The target is the MmcQ protein: MDLKNRLIAFAQTFNDVQIDHPFAKFPEYQVLRHRKSGKWFGLLMTVEKQKLGLEGTEMIGILDVKAAPEMVSIINQSRGYLPAYHMNKNHWLTALLDGSVSEKQLQSLLRDSYERTR

The starting binder is a nanobody, numbered sequentially along its chain: QLQLVESGGGLVQPGGSLRLSCEASGSISSIDLTAWYRQAPGKQRELVAWIAISGNTYYADSVKGRFTISRDNAKNTVYLQMNSLRPEDTAIYYCAAWLKLDDPDEDHWGKGTPVTVSS

Backbone model:
Amino acid sequence: MDLKNRLIAFAQTFNDVQIDHPFAKFPEYQVLRHRKSGKWFGLLMTVEKQKLGLEGTEMIGILDVKAAPEMVSIINQSRGYLPAYHMNKNHWLTALLDGSVSEKQLQSLLRDSYERTR
Amino acid sequence: QLQLVESGGGLVQPGGSLRLSCEASGSISSIDLTAWYRQAPGKQRELVAWIAISGNTYYADSVKGRFTISRDNAKNTVYLQMNSLRPEDTAIYYCAAWLKLDDPDEDHWGKGTPVTVSS
Repeated sequence: MDLKNRLIAFAQTFNDVQIDHPFAKFPEYQVLRHRKSGKWFGLLMTVEKQKLGLEGTEMIGILDVKAAPEMVSIINQSRGYLPAYHMNKNHWLTALLDGSVSEKQLQSLLRDSYERTR
Repeated sequence: QLQLVESGGGLVQPGGSLRLSCEASGSISSIDLTAWYRQAPGKQRELVAWIAISGNTYYADSVKGRFTISRDNAKNTVYLQMNSLRPEDTAIYYCAAWLKLDDPDEDHWGKGTPVTVSS
């Protein structure tokens, strides 16, 4: 099971999680939402590196999560992170799923996003 | 700018039916989720149902089996069909929407439509 699918499986261990696909043009994009409120706490995408401002045309997996604004401003300077792709750049961050961010850290980001959007 | 207008509320006897409408205008293509909330006097606002652009739906336990949420894309309208109405369904019903983008003003609300269920 690849990293993206392991992260989705990890998020599904939280209570009351729904996976959804709100982007008809990109049916593989997966939203993690709270089932009751419908609020998003995670977004998994596969995008061309060029669209992220990176060198190359190959596809790369990314995870968007919500985080505290002070954390967003700090972590955007760290290896493996970018300003949020598609989502509000003040409240969300993008983590690369290329190994530059450990799976433990990605799990921590998911849990924090889940708890703050509860 | 996204605007939401509710209609269809009114006075109805227990066991009766009403259909609420929430018509959206403006930035409607960016909507992910449209929801109905309700607030009875002296109570906190509570979720009734939502429908996602994907077609997925959710219902609160208190209305499951009696209420149906649906969407008419041609009319940009979300409906709440309320059947077997009970006095405890009495509330102001609000339409709300969330966009695919997370915006600091992410909540978009209508003004509400009152529903009274009494004999």

All structures and binding outcomes here are computer predictions, not measurements.

The first mutant changes binder Ala52 to Pro and Asn56 to Arg, both in CDR2. Ala52 grazes target Asp20 and Arg33, while Asn56 hydrogen-bonds to that aspartate. All told, the mutant is predicted to bind far more weakly, so the starting sequence remains the working design. No reliable pose emerges. Proline may distort the loop, or arginine may be too long to preserve the hydrogen bond.

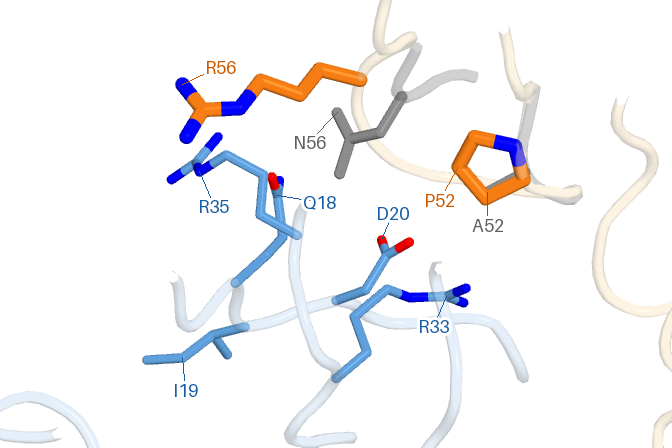
Ala52 to Pro and Asn56 to Arg are overlaid on the earlier pose, old side chains gray and new ones orange, near target Asp20 and Arg33 in blue. The close-ups each come from a single predicted structure, whose polar contacts are dashed; a bond that most other predictions lack is treated as absent in the text.

Next come Asp32 to Phe in CDR1 and Ile53 to Tyr in CDR2. Asp32 forms a salt bridge with target Arg33 and both hydrogen-bonds to and rests against target Trp40; Ile53 lies against target Pro22. Affinity is estimated to be far lower than the working design's. The binder's placement is uncertain, but phenylalanine can supply neither of the aspartate's polar interactions, a likely cost.

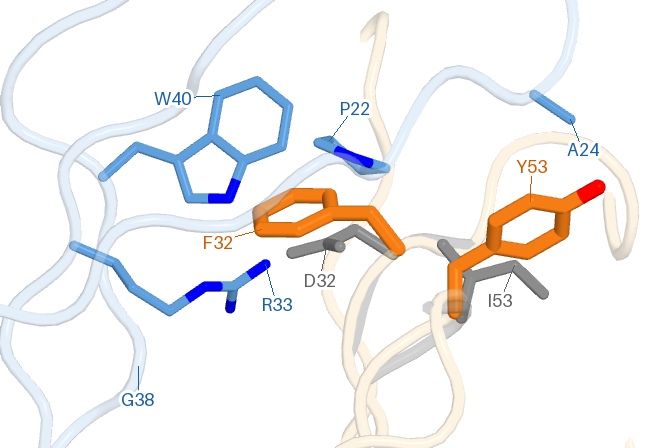
Asp32 to Phe and Ile53 to Tyr are overlaid near target Pro22, Arg33 and Trp40.

Another mutant pairs Asp32 to Val with Asp102 to Glu. In CDR3, Asp102 forms a salt bridge with target Lys66 and hydrogen-bonds to target Trp92, against which it also sits. Modeling suggests that the binder loses much of its affinity. There is no dependable structure, though valine would presumably leave target Arg33 without its charged partner.

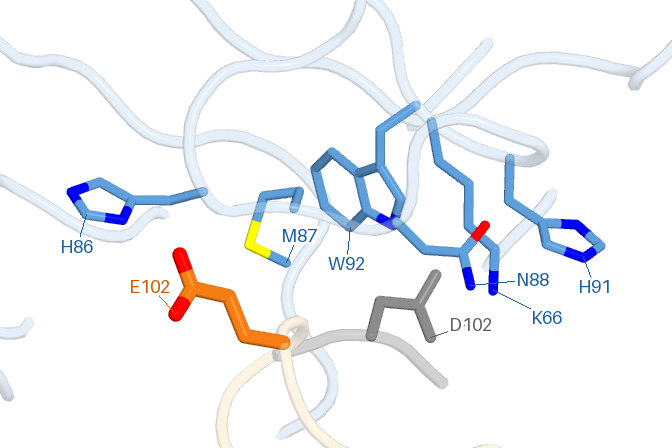
Asp102 to Glu is overlaid near target Lys66 and Trp92.

Now take Trp98 to Met and Asp102 to Thr, both in CDR3. Trp98 only brushes target Lys39, whereas Asp102 engages target Lys66 and Trp92. If these changes are applied, binding is expected to go down. The new contacts are unclear, but neutral threonine cannot keep the salt bridge, which may contribute.

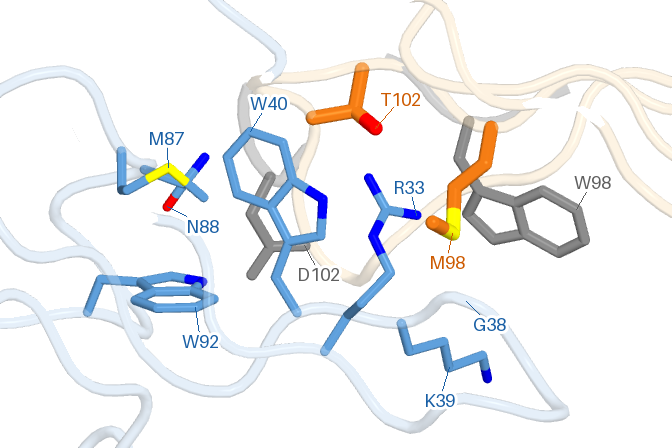
Trp98 to Met and Asp102 to Thr appear with target Lys39, Trp40 and Trp92.

Asn56 to Thr alters a hydrogen-bond partner of target Asp20, and the accompanying Glu106 to Ala alters a CDR3 residue with no lasting target contact. Together they strongly disfavor predicted binding. The model settles on no pose. Threonine's short, branched side chain may fail to reach the aspartate.

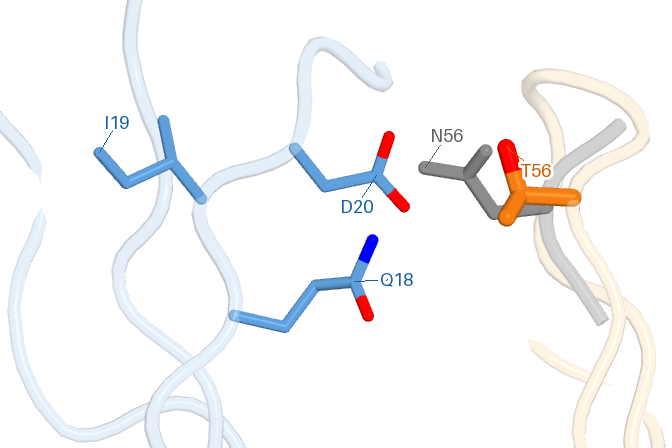
Asn56 to Thr is overlaid near target Gln18, Ile19 and Asp20.

Consider Asp32 to Glu with Tyr58 to Gln. Asp32 holds target Arg33 and Trp40, and Tyr58 in CDR2 leans on target Arg35 and Lys36. Overall, this mutant is computed to bind far more weakly, with no trustworthy pose. Glutamate keeps the charge, so side-chain length may matter at position 32, although the change at 58 could also be responsible.

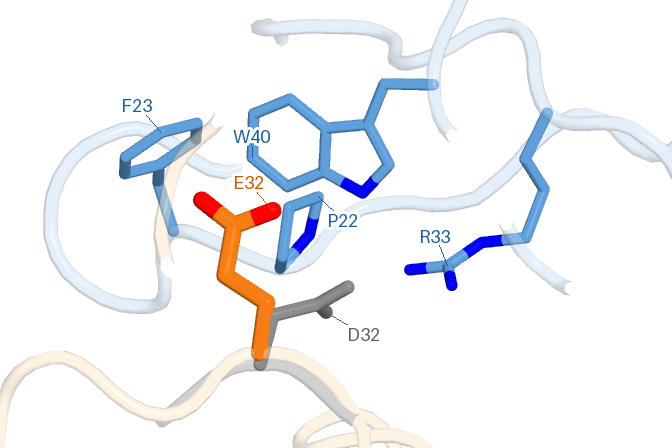
Asp32 to Glu is overlaid near target Arg33 and Trp40.

Within CDR2, the next changes are Trp50 to Ala and Ser54 to Asn. Trp50 covers target Arg33, Arg35 and Gly38 and hydrogen-bonds to the backbone of target Arg35 and Lys36; Ser54 hydrogen-bonds to target Asp20. Estimated affinity falls far below that of the working design. The geometry is unresolved, but swapping an indole for a methyl group probably leaves a gap against the target loop.

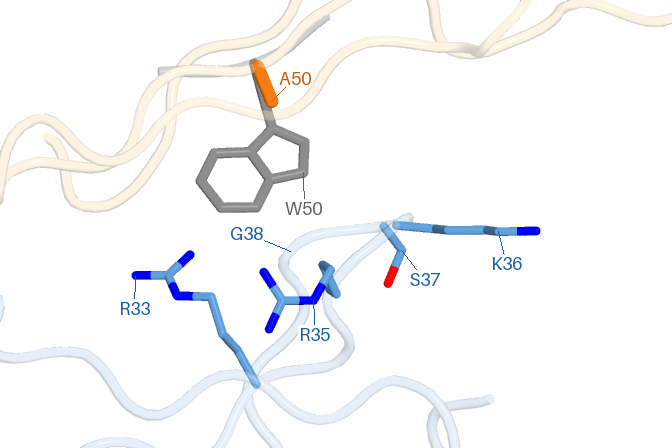
Trp50 to Ala is overlaid beside target Arg33 through Gly38.

Asn56 to Ser again replaces a partner of target Asp20, this time alongside Asp107 to Leu, at a CDR3 position without a persistent contact. Modeling points to a large loss of affinity and leaves the pose in doubt. Serine can donate a hydrogen bond but, like threonine, may lack the amide's reach.

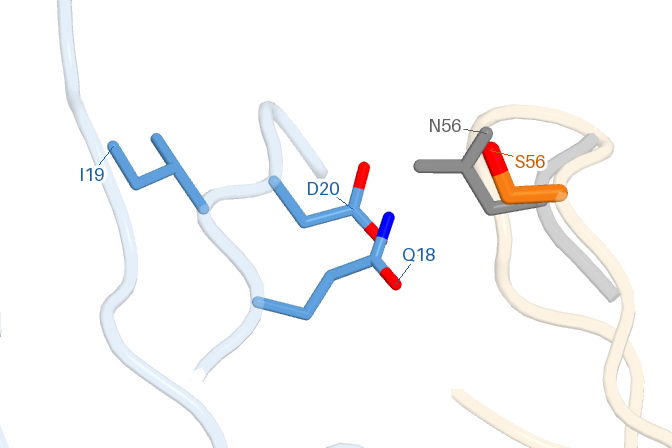
Asn56 to Ser is overlaid near target Gln18 and Asp20.

Asn56 to Gly and Asp102 to Glu act on two patches, the first at target Asp20 and the second at target Lys66 and Trp92. With both applied, binding is expected to drop sharply. No convincing complex results. Glycine has no side chain to offer the aspartate and may also loosen CDR2.

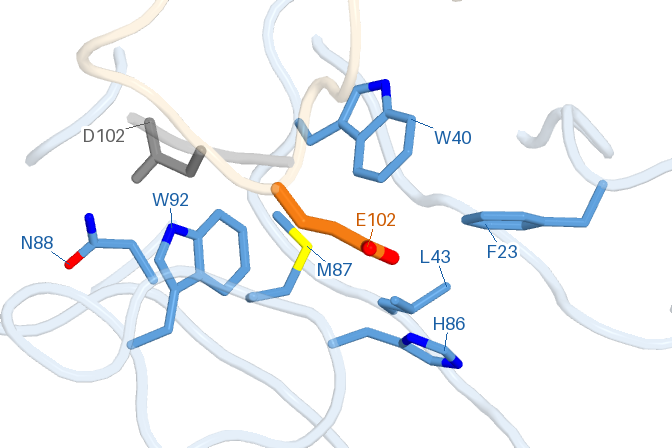
Asp102 to Glu is overlaid near target His86, Met87 and Trp92.

The next mutant carries Tyr58 to Asn and Leu101 to Phe. Tyr58 rests on target Arg35 and Lys36, and Leu101 in CDR3 on target His86. The pair strongly favors predicted binding, and this becomes the working design. Asn58 stays against target Arg35 and adds a hydrogen bond to its backbone, while Phe101 keeps the histidine contact. Binder Trp50 gains target Ser37, and framework Leu47 loses target Lys36. The new hydrogen bond, the larger ring at 101, or both could explain the gain.

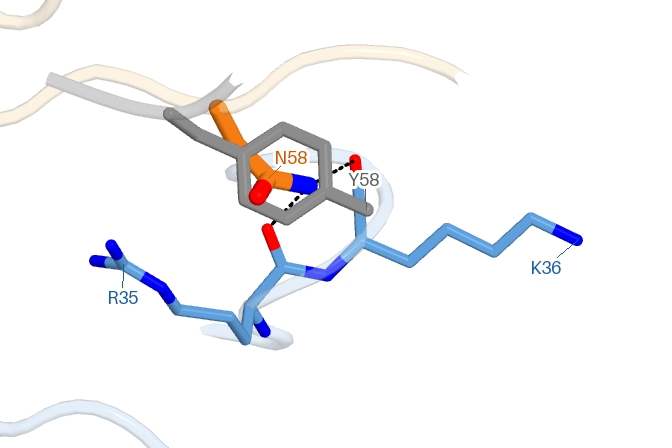
Tyr58 to Asn appears with target Arg35 and Lys36.

On this background, Asn58 to Tyr is combined with Pro104 to Leu. Asn58 bonds to the target's Arg35 backbone, and Pro104 in CDR3 just reaches target Trp92. All told, predicted binding is far weaker. Tyr58 returns to target Arg35 and Lys36 without the hydrogen bond, Leu104 finds no stable partner, and binder Trp98 loses target Lys39. This fits a preference for asparagine at 58, though removing proline may also unsettle CDR3.

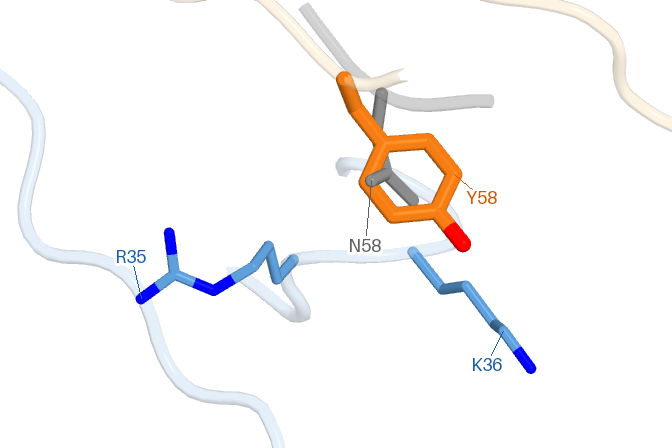
Asn58 to Tyr appears with target Arg35 and Lys36.

Now consider Ile53 to Ser and Lys100 to Pro. Ile53 contacts target Pro22, while Lys100 in CDR3 lies along target Phe23 and Trp40. Affinity is estimated to be higher, and both changes enter the working design. Ser53 only skims target Pro22, Pro100 keeps just the tryptophan contact, and binder Trp50 loses target Arg33. However, binder Trp98 and Phe101 now meet target Trp40, and binder Asp107 forms a salt bridge with target Lys39. The benefit may therefore be indirect, through a reshaped CDR3.

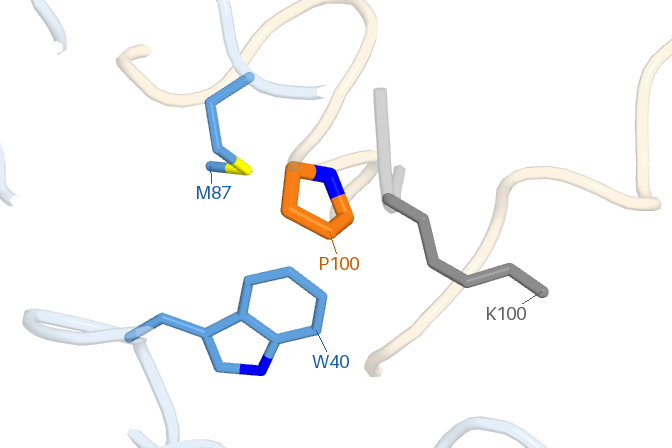
Lys100 to Pro appears near target Trp40 and Met87, with the old binder overlaid on the new pose.

Pro100 to Leu and Asp102 to Glu follow. Pro100 touches target Trp40, and Asp102 by now has no consistent contact. Modeling suggests that the binder gains affinity, so both are carried forward. Leu100 spans target Pro22, Phe23 and Trp40, while Glu102 merely grazes target Met87. Binder Phe101 adds target Leu43, and binder Asp103 forms a salt bridge with target Lys66 and a hydrogen bond with target Trp92. The contacts just gained by binder Trp98 and Asp107 disappear. Fuller hydrophobic packing and the new role of Asp103 plausibly outweigh those losses.

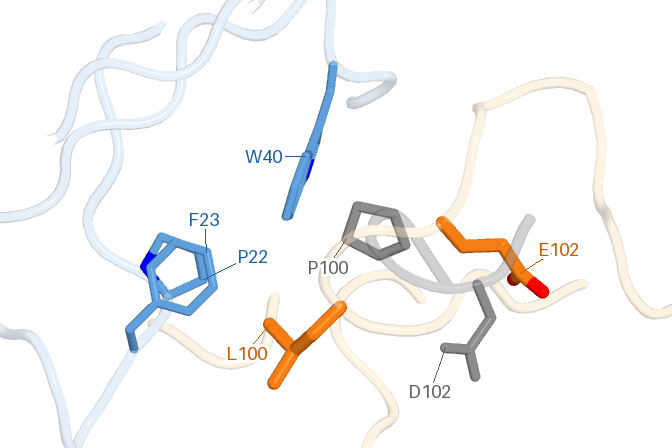
Pro100 to Leu and Asp102 to Glu appear with target Pro22, Phe23 and Trp40, the old binder overlaid on the new pose.

Another pairing is Asn58 to Trp with Phe101 to Ile. Asn58 holds the target's Arg35 backbone, and Phe101 nestles among target Phe23, Trp40, Leu43, His86 and Met87. If both are made, binding is expected to fall steeply. The pose is unreliable. Tryptophan may crowd the target loop, and isoleucine may underfill the pocket.

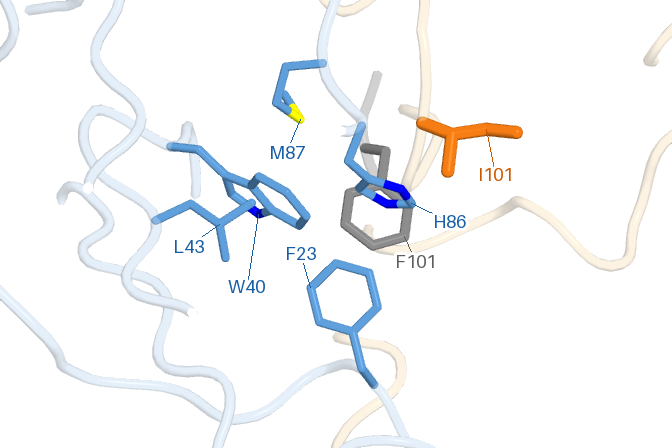
Phe101 to Ile appears among target Phe23, Trp40, Leu43, His86 and Met87.

Asp32 to Arg replaces the partner of target Arg33 and Trp40, while Trp50 to Ser replaces the ring lying along target Arg35 through Gly38. These changes heavily disfavor modeled binding, and the binder cannot be placed with confidence. Arginine would probably repel target Arg33, and serine is likely too small to cover the loop.

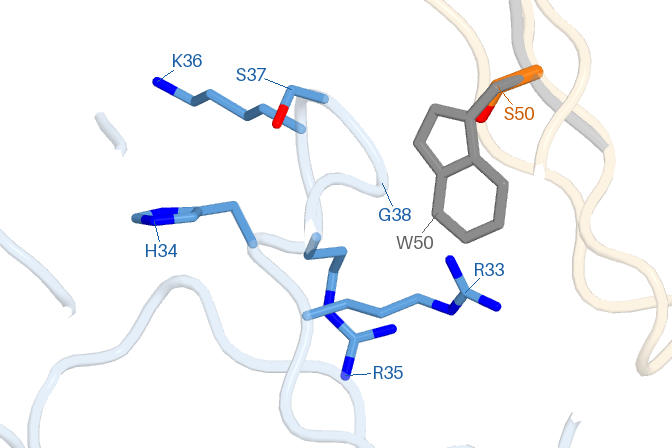
Trp50 to Ser is overlaid beside target Arg33 through Gly38.

Take Asn56 to Tyr with Asp103 to Phe. Asn56 hydrogen-bonds to target Asp20, and Asp103 in CDR3 links to target Lys66 and Trp92. In sum, the mutant is predicted to bind far more weakly. Tyr56 lies against target Gln18 and Asp20, and Phe103 against target Lys39. Binder Phe101 loses target Trp40, and binder Pro104 loses target Lys39. Aromatic packing seems a poor substitute for these polar links.

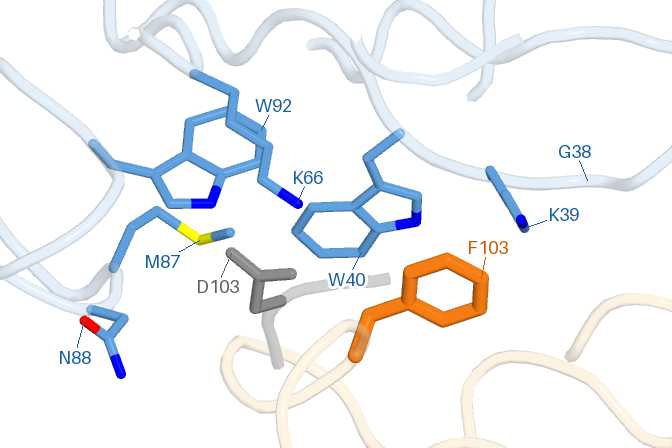
Asp103 to Phe appears with target Lys39, Lys66 and Trp92.

The best design, predicted to bind far more strongly than the start, carries Ile53 to Ser, Tyr58 to Asn, Lys100 to Leu, Leu101 to Phe and Asp102 to Glu: QLQLVESGGGLVQPGGSLRLSCEASGSISSIDLTAWYRQAPGKQRELVAWIASSGNTNYADSVKGRFTISRDNAKNTVYLQMNSLRPEDTAIYYCAAWLLFEDPDEDHWGKGTPVTVSS

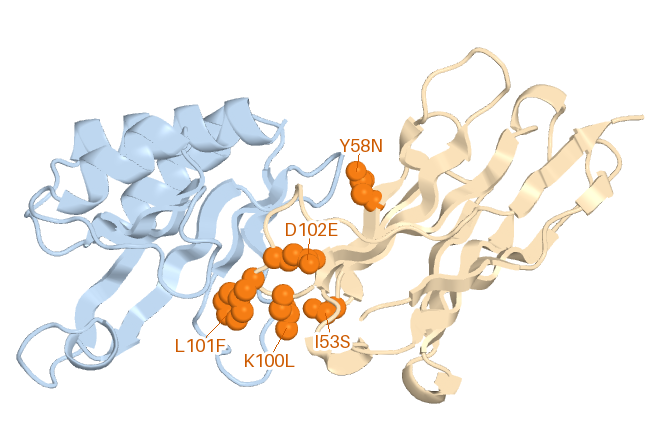
The final complex has the target in pale blue and the binder in pale orange, with side chains that differ from the start as orange spheres.

Because every mutant carries two changes, preferences at single positions are inferences. The predictions favor a binder with hydrophobic Leu100 and aromatic Phe101 against the patch around target Phe23 and Trp40, and a broad Trp50 along the loop from target Arg35 to Gly38. Around these they favor short polar side chains on the binder: Asp32 for target Arg33 and Trp40, Ser54 and Asn56 for target Asp20, and Ser53 and Asn58 for the backbone of target Pro22 and Arg35, respectively. Target Lys66 suits an acidic CDR3, here binder Asp103 and Asp105. The predictions argue against replacing binder Asp32 or Asn56, even conservatively, against shrinking Trp50 or Phe101, and against bulky rings at binder positions 56, 58 and 103.